# Editing an antibody Fv against a DUF1905 protein

The target is a DUF1905 domain-containing protein from Cryobacterium: MGPTFTFTAALWEYSGTGAWFFVSVPADQAEDIRTLTDGRRGGFGSVKVAAALNRSRWSTSLFPSSEEGTFVLPVKKAIRQAEGVGAGDPVTIVLELLL

The starting Fv, numbered sequentially along each chain, is: VH: EVQLVESGGGLVQPGGSLRLSCAASGFTFSKYEMNWVRQAPGKGLEWVGEIRSKSSSYTTHYAESVKGRFTISRDDSKNSLYLQMNSLKTEDTAVYYCARAYNDDEDSSFGFGALDPWGQGTTVTVSS VL: DIVMTQTPLSLSVTPGQPASISCKSSQSPKDKHNIIFVNWVLQKPGQSPQRLIYEDLPGDSGVPDRFSGSGSGTDFTLKISRVEAEDVGVYYCMQSGEYTTFGQGTKLEIK

Structure prediction before any mutation:
């Protein structure tokens, strides 16, 4: 079982094509994740994770955010619909790093 | 199997009009954003524009080079994408491809903004 | 518009040797999180373009393991650890956002 993180952050809408939604990992946890994953990240610095939001569970990746030194987690449309959440809503996320 | 087939290319004089079609099969067309990309002879790829899905109210976006002259439309009941090209210029001479954008709810892998698949293209020649 | 600048524009490689293609974005994304999603597209001679790599190499897309993508911020790289004859073609980086833009292309040839 990999390291786990829990945080609450606001869901936000990506401005690009595809109408993607993300949450940002808090800076202190992002630093911990960078340390734990040094040398084990994907091609663009991504980190594979198992994510949970309320009853929903899914596998995805964290993607680095270059200006904030953090990671962002995509939250699929199916998850947003199942949990009734949208842009601006706080969500509590549990992540397990899949190292 | 997912397929995209373009048609309607041909020879047209400057100032003329032409309508391209892209027939889709093997997937739920109405759920996907669709794109047109062109390639002038001996040149690289140039994005022409997109049309979003029904859930996004079929909004369209265009490259500046074609805005006001080209119109993208779709007919979900016919699994078809269209490109209406008006006021054609010699610079519009190209192979025109349709391409499907990734949909994270339908696909198992990550493909944020990726175009897959592409059609085989249809050639438009704008010449006197 | 975001401009994607590829270097080199042409590569001639001995089979079995590595190759590297660079792609640089002219500006950061408009949103506050500065995320740029880059895909790589290959057009083999006489063929339509085809998707090659998204950032997380899924391994199940039919793309050989010798291809890898990397990058952060505005700088992105496609690497081929050992070039083979079937790798010839033109490689494009592609940025997706409100608008889509391609790099100029890099032609890969075998010596």
């Amino acid at each position: 079982m990999g390291p786990t993180f829990t945080f609450t952050a606001a869901l936000w809408e990506y401005s690009g094509t595809g109408a993607w939604f993300f949450v940002s990992v808090p800076a202190d946890q992002a630093e911990d994740i960078r340390t734990l994953t040094d040398g084990r990240r994907g091609g663009f610095g991504s980190v594979k994770v198992a994510a949970a939001l309320n009853r929903s569970r899914w596998s995805t990746s964290l993607f680095p955010s270059s200006e904030e030194g953090t990671f962002v987690l995509p939250v699929k449309k199916a998850i947003r619909q199942a949990e009734g959440v949208g842009a601006g809503d706080p969500v509590t996320i549990v992540l397990e790093l899949l190292l | 199997e997912v397929q995209l087939v373009e048609s309607g290319g041909g020879l047209v004089q400057p100032g003329g009009s032409l309508r391209l079609s892209c027939a889709a099969s093997g997937f739920t067309f109405s759920k996907y954003e669709m794109n047109w990309v062109r390639q002038a002879p001996g040149k690289g790829l140039e994005w022409v524009g997109e049309i979003r899905s029904k859930s996004s109210s079929y909004t369209t976006h265009y490259a500046e080079s074609v805005k006001g002259r080209f119109t993208i439309s779709r007919d979900d009941s016919k699994n078809s994408l269209y490109l209406q090209m008006n006021s054609l210029k010699t610079e519009d001479t190209a192979v025109y491809y349709c391409a499907r954008a990734y949909n994270d709810d339908e696909d198992s892998s990550f493909g944020f903004g990726a175009l897959d698949p592409w059609g085989q293209g249809t050639t438009v020649t704008v010449s006197s | 518009d975001i401009v994607m600048t590829q270097t080199p524009l042409s590569l001639s490689v001995t089979p079995g040797q590595p190759a590297s293609i660079s792609c640089k974005s002219s500006q950061s994304p408009k949103d506050k999180h500065n995320i740029i999603f880059v895909n790589w597209v290959l057009q083999k001679p006489g063929q339509s373009p085809q998707r090659l790599i998204y950032e997380d190499l899924p391994g199940d897309s039919g793309v050989p393991d010798r291809f890898s993508g990397s990058g952060s911020g505005t700088d992105f790289t496609l690497k081929i650890s050992r070039v083979e004859a079937e790798d010839v073609g033109v490689y494009y980086c592609m940025q997706s956002g409100e608008y889509t833009t391609f790099g100029q292309g890099t032609k890969l040839e075998i010596k």

All structures and outcomes here are model predictions, and none has been tested experimentally.

## The CDR3 loops and the light chain

The first mutant carries H:F110V and L:I35V (H: and L: mark the binder's heavy and light chains; target residues have no prefix). Predicted affinity is about level with the start. H:F110 was only grazing the target, and L:V35 keeps its packing on W12 while losing V72 and a backbone hydrogen bond to Y14. New contacts, including a salt bridge from H:D104 to R80, may compensate. The starting design remains the current lead.

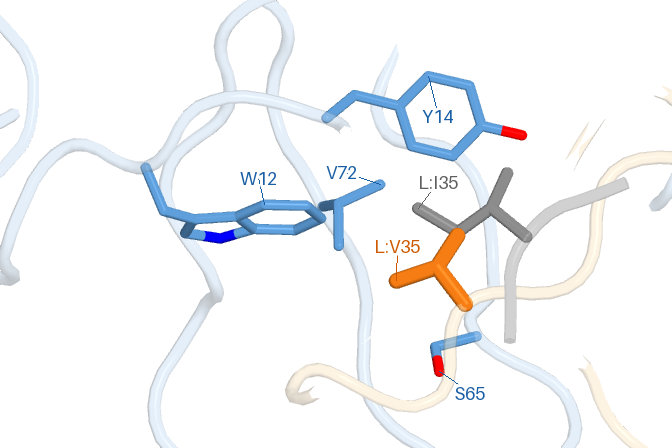
L:I35V with W12, Y14, S65 and V72, showing the old side chain in gray, the new in orange and target residues in blue. Only one of the repeated predictions is pictured each time, with dashes for its possible hydrogen bonds; a bond that most other predictions lack is treated as absent in the text.

The mutant with H:A101V and L:G97V is probably a stronger binder than the current lead. L:V97 packs against Y14, where glycine had no side chain to offer, while H:V101 only brushes T17 and G18. Covering the aromatic ring plausibly helps, though neither edit is tested alone. Both are carried forward.

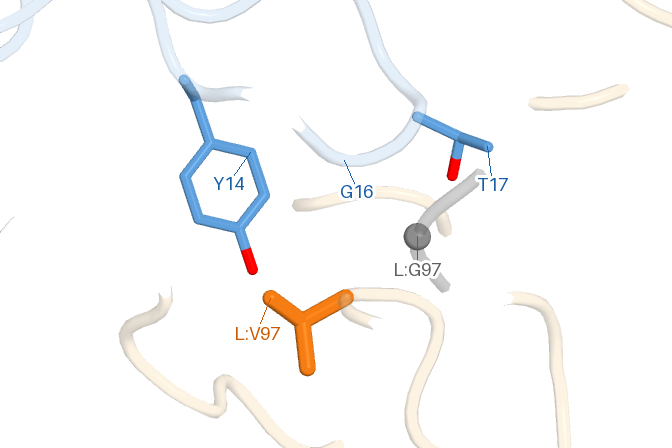
L:G97V beside Y14, G16 and T17.

With H:D104E and L:N34G introduced, predicted affinity falls. The longer glutamate still lies against W20 but loses aspartate's hydrogen bond to it, and glycine gives up the hydrogen bond from L:N34 to S15. Either loss could matter, and the binder also shifts on the target.

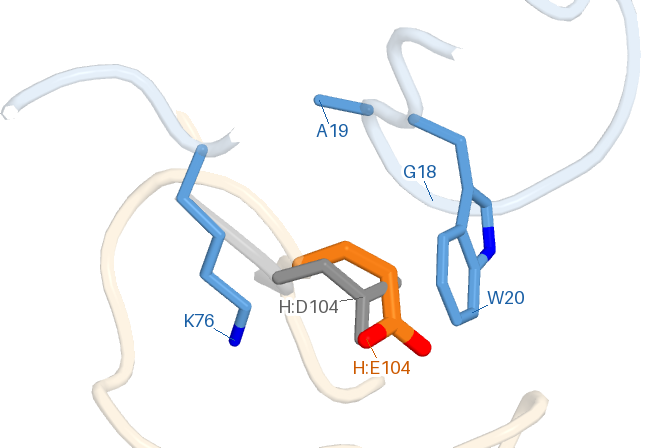
H:D104E among G18, A19, W20 and K76.

For L:D56R with L:L57R, the model expects binding to weaken. Both original residues lightly touch K48 and S61, whereas neither arginine finds a lasting partner. Positive charge near K48 may be unwelcome. H:D104 and H:D105 also lose hydrogen bonds to K76 and K77.

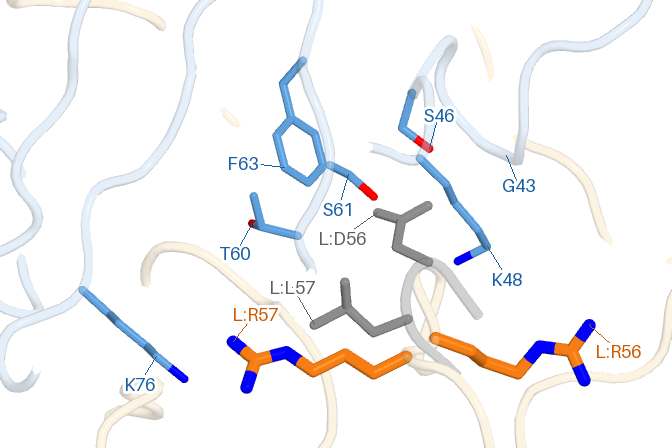
L:D56R and L:L57R with S46, K48, S61 and F63.

Combining H:R52Y, H:D104P, H:S108N and L:Y54F produces far looser predicted binding. Proline, which has neither a carboxylate nor a backbone NH, keeps the packing on W20 but loses the hydrogen bonds to W20 and K76. L:F54 retains F44 but leaves G43. The other two positions had only faint contacts, so proline is a reasonable suspect.

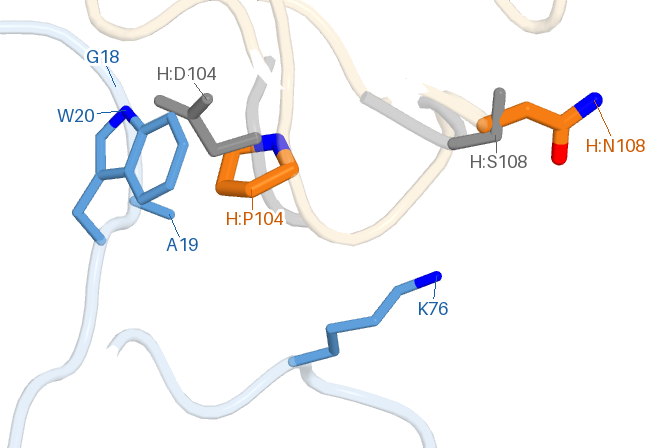
H:D104P and H:S108N with A19, W20 and K76.

## The heavy chain around E13–W20 and K76–R80

The mutant H:K31D, H:S56R, H:S108D, L:N34G gains predicted affinity and becomes the current lead. The binder shifts, and H:D31 forms a salt bridge with K77, as H:D108 does with K76. Where serine had no stable contact, H:R56 pairs with E13 and hydrogen-bonds to the backbone of Y14, S15, G16 and G18. Matching the target's charges probably outweighs the losses, which include the bond from L:N34 to S15.

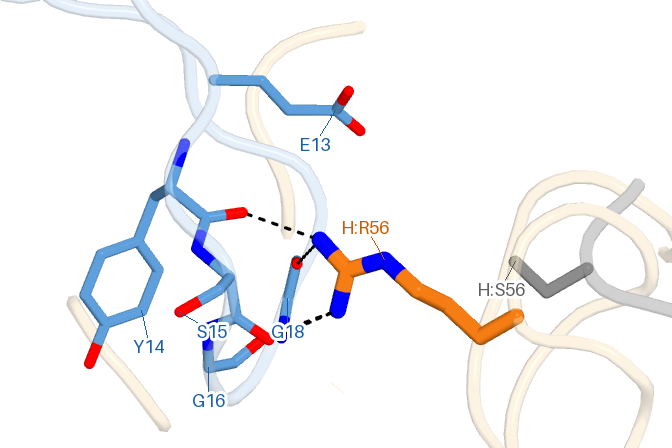
H:S56R with E13, Y14, S15, G16 and G18.

The H:E33Q, H:F110N mutant probably binds about as well as the current lead, which stays in place. Glutamine preserves the hydrogen bond to the G18 backbone, suggesting that charge is dispensable there. Asparagine gives up the ring's packing on W20, T60, F63 and P74, and the contacts do not explain why that costs so little.

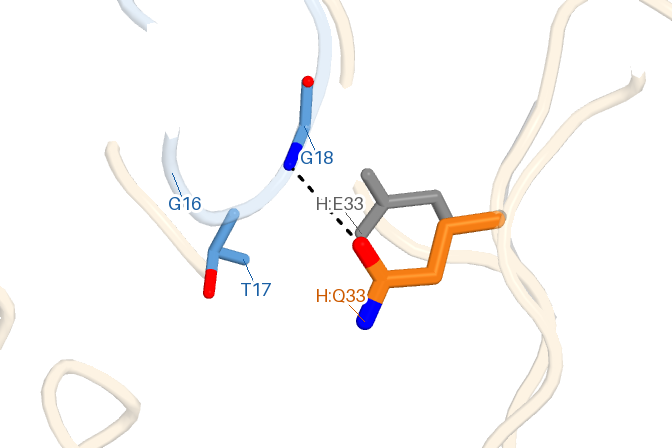
H:E33Q beside G16, T17 and G18.

Once H:D104N, H:F112Y, L:F37M and L:D56T are introduced, modelled affinity drops. Neutral H:N104 loses the R80 salt bridge and the backbone pairing with A19 and K77, although H:D105 picks up R80 and K77. H:Y112 keeps the same aromatic neighbours, while the light-chain edits loosen contacts with Y14, G42 and G43. The loss could arise in either chain.

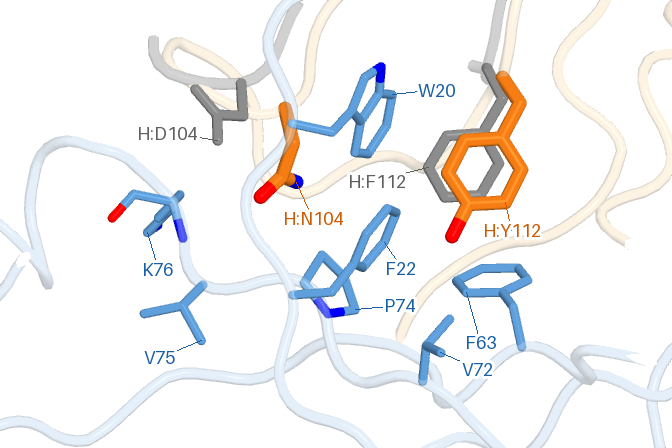
H:D104N and H:F112Y with W20, F22, F63 and K76.

For H:E33L with L:S96F, the model expects weaker binding. Leucine still rests on T17, but its side chain cannot hydrogen-bond to G18 as glutamate and glutamine do, which may be the cost. L:F96 adds packing on T17, yet H:F112 loses F63 and L:I36 loses F44, so the extra bulk may also disturb the fit.

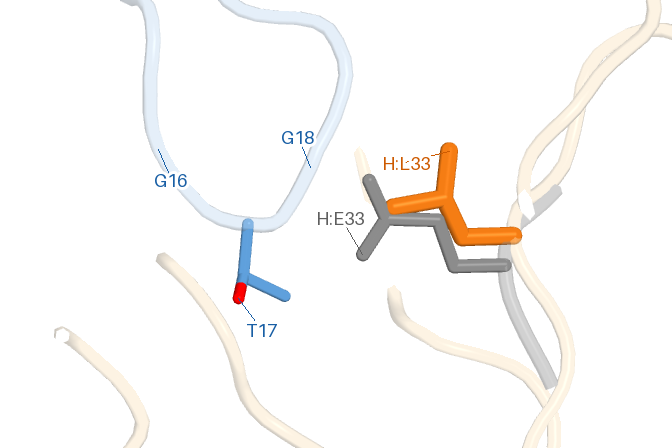
H:E33L beside G16, T17 and G18.

H:R56T together with H:F112W gives looser predicted binding than the current lead. Short, uncharged threonine loses the E13 salt bridge and all of arginine's hydrogen bonds along the adjoining loop. Tryptophan keeps the contacts with W20, F22 and F63. The missing arginine is the visible explanation, though the larger ring could contribute.

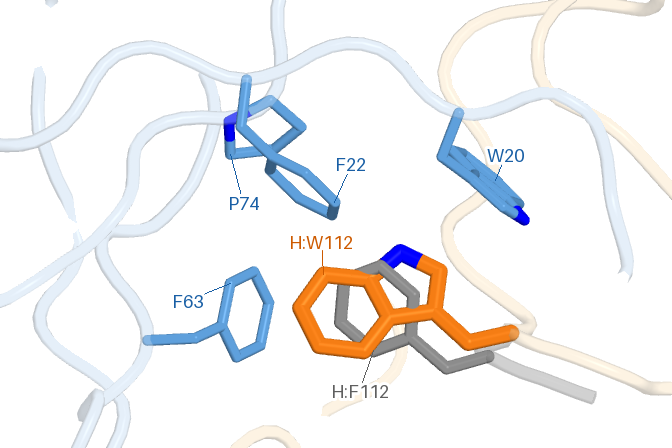
H:F112W with W20, F22, F63 and P74.

The H:R52K, H:D108S mutant comes out about even in predicted affinity and is not adopted. Lysine loses arginine's hydrogen bonds to the S15 and G16 backbone, and serine loses the K76 salt bridge. These interactions seem to add little, perhaps because water satisfies the same groups nearly as well.

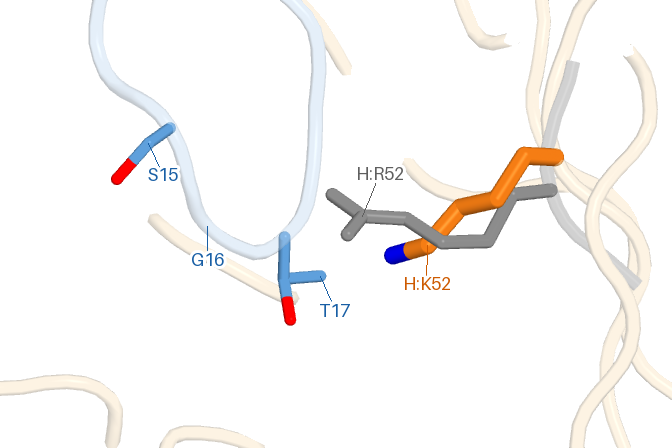
H:R52K beside S15, G16 and T17.

## CDR-H3, CDR-L1 and CDR-L2 around the target's aromatic residues

Against the current lead, the mutant with H:D104S, H:F110L, H:G111S and L:P58N is probably the weaker binder. H:S104 keeps contact with A19 and W20 but loses K76, K77 and R80. H:L110 still packs on F63 and P74, and the other two positions had little contact to lose. H:D105 again takes over R80, apparently without making up the difference.

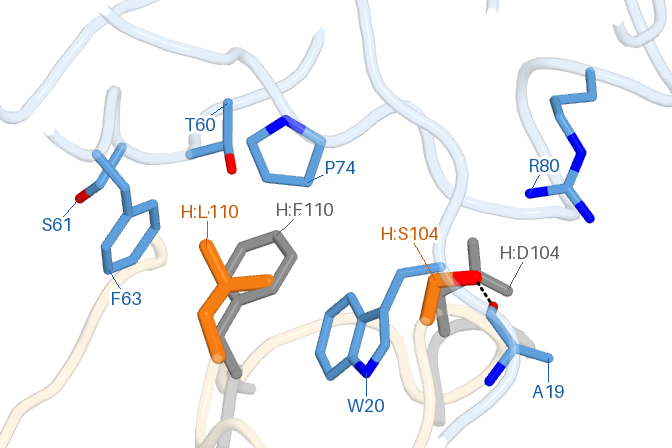
H:D104S and H:F110L with A19, W20, F63, P74 and R80.

With L:L57S and L:P58N in place, predicted affinity holds about steady, and the current lead is unchanged. Serine skims K48 as leucine did, and asparagine loses only a glancing contact with S61. This makes L:P58N an unlikely cause of the previous mutant's loss.

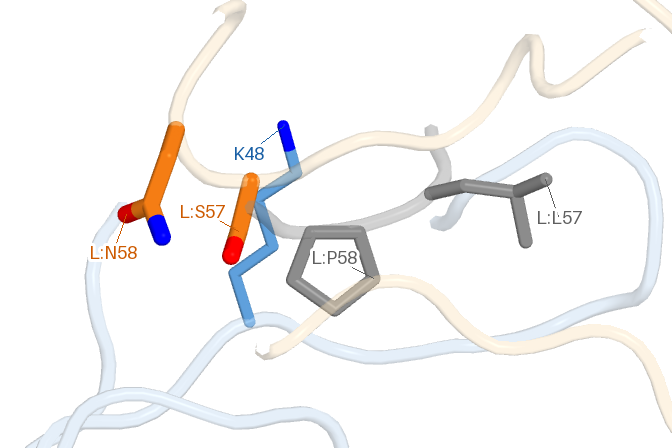
L:L57S and L:P58N with K48, the old binder overlaid on the new pose.

For H:F112L with L:F37L, the model expects binding to rise sharply. H:L112 keeps W20 and trades F22 and F63 for Y14, the residue from which L:L37 largely withdraws. New hydrogen bonds join H:E33 to T17, H:Y102 to W20 and H:N103 to A19. Two smaller hydrophobic side chains may let this target loop settle against the heavy chain. The credit belongs to the pair, and both edits enter the current lead.

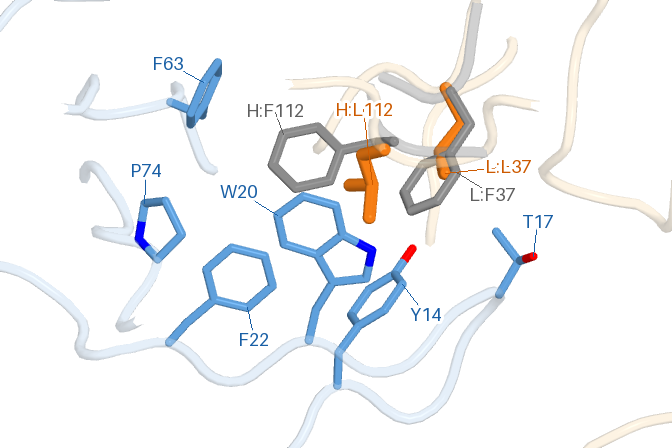
H:F112L and L:F37L with Y14, T17, W20, F22 and F63.

Pairing H:L112F with L:E55F produces much looser predicted binding. L:E55 hydrogen-bonds to the backbone from G43 through S46 and to the S46 side chain, whereas phenylalanine only packs on F44. H:F112 returns to F22 and F63, and the recently gained bonds to T17 and W20 disappear. Both edits plausibly hurt.

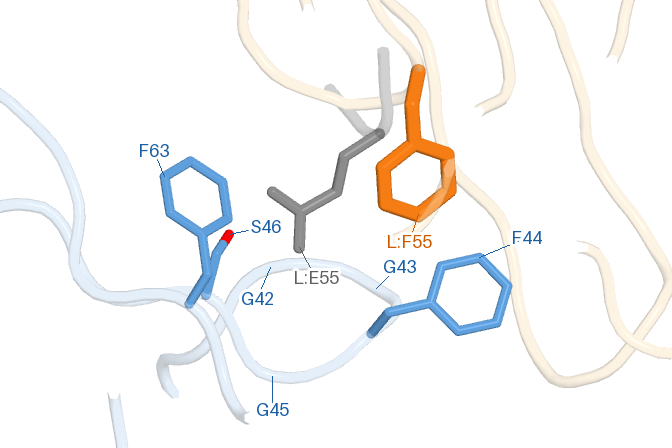
L:E55F with G42, G43, F44, G45 and S46.

The H:D104S, L:I35F mutant shows a large loss of predicted affinity. Serine holds on to A19 and W20 but gives up F21, K76, K77 and R80. L:F35 spreads beyond V72 onto W12, Y14, F22, P64 and S65, while nearby L:H33 loses its hydrogen bonds to E67 and E68. The ring may be displacing its own loop, so more packing need not mean a better fit.

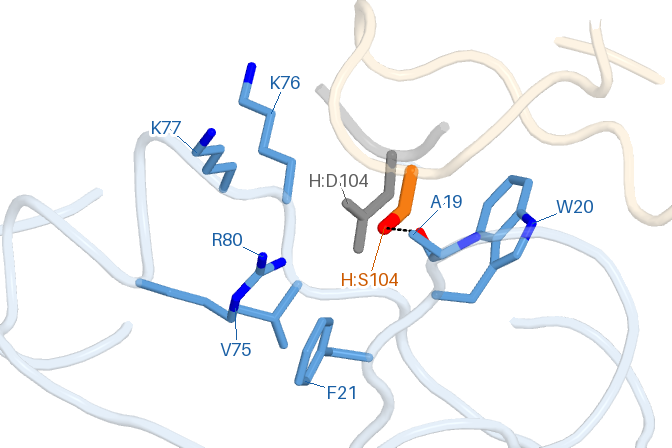
H:D104S with A19, W20, F21, K76, K77 and R80.

## The interface as a whole

The best design carries H:K31D, H:S56R, H:A101V, H:S108D, H:F112L, L:N34G, L:F37L and L:G97V, and is predicted to bind far better than the start: VH: EVQLVESGGGLVQPGGSLRLSCAASGFTFSDYEMNWVRQAPGKGLEWVGEIRSKSRSYTTHYAESVKGRFTISRDDSKNSLYLQMNSLKTEDTAVYYCARVYNDDEDDSFGLGALDPWGQGTTVTVSS VL: DIVMTQTPLSLSVTPGQPASISCKSSQSPKDKHGIILVNWVLQKPGQSPQRLIYEDLPGDSGVPDRFSGSGSGTDFTLKISRVEAEDVGVYYCMQSVEYTTFGQGTKLEIK

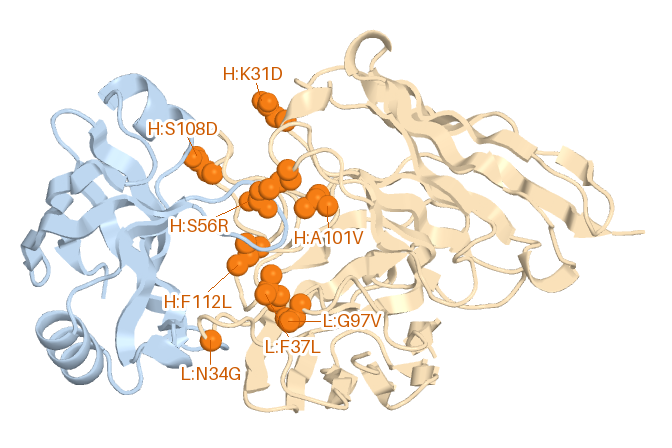
The final complex, with the target in pale blue, the binder in pale orange and side chains that differ from the start as orange spheres.

The predictions favor a binder that matches the target's charges and hydrogen-bonds to its loop backbones. That means long, positive H:R56 at E13 and the adjoining loop, acidic H:D31 at K77, and H:D104 at W20 and R80. Every mutant replacing H:D104 fares worse, even with glutamate, although each carries other edits too. Hydrogen-bonding side chains also appear useful at H:E33, facing G18, and L:E55, facing G43–S46.

Around Y14 and W20, the predictions favor moderately sized hydrophobic residues: H:L112 together with L:L37, and L:V97, which arrives with H:V101. They tolerate some substitution at H:R52, H:D108, H:F110, L:L57 and L:P58, at least in the designs tried.

The predictions disfavor paired arginines near K48, nonpolar replacements for H:E33 or L:E55, and phenylalanine at L:I35 or L:S96. Because every mutant combines edits, each of these single-position preferences remains an inference.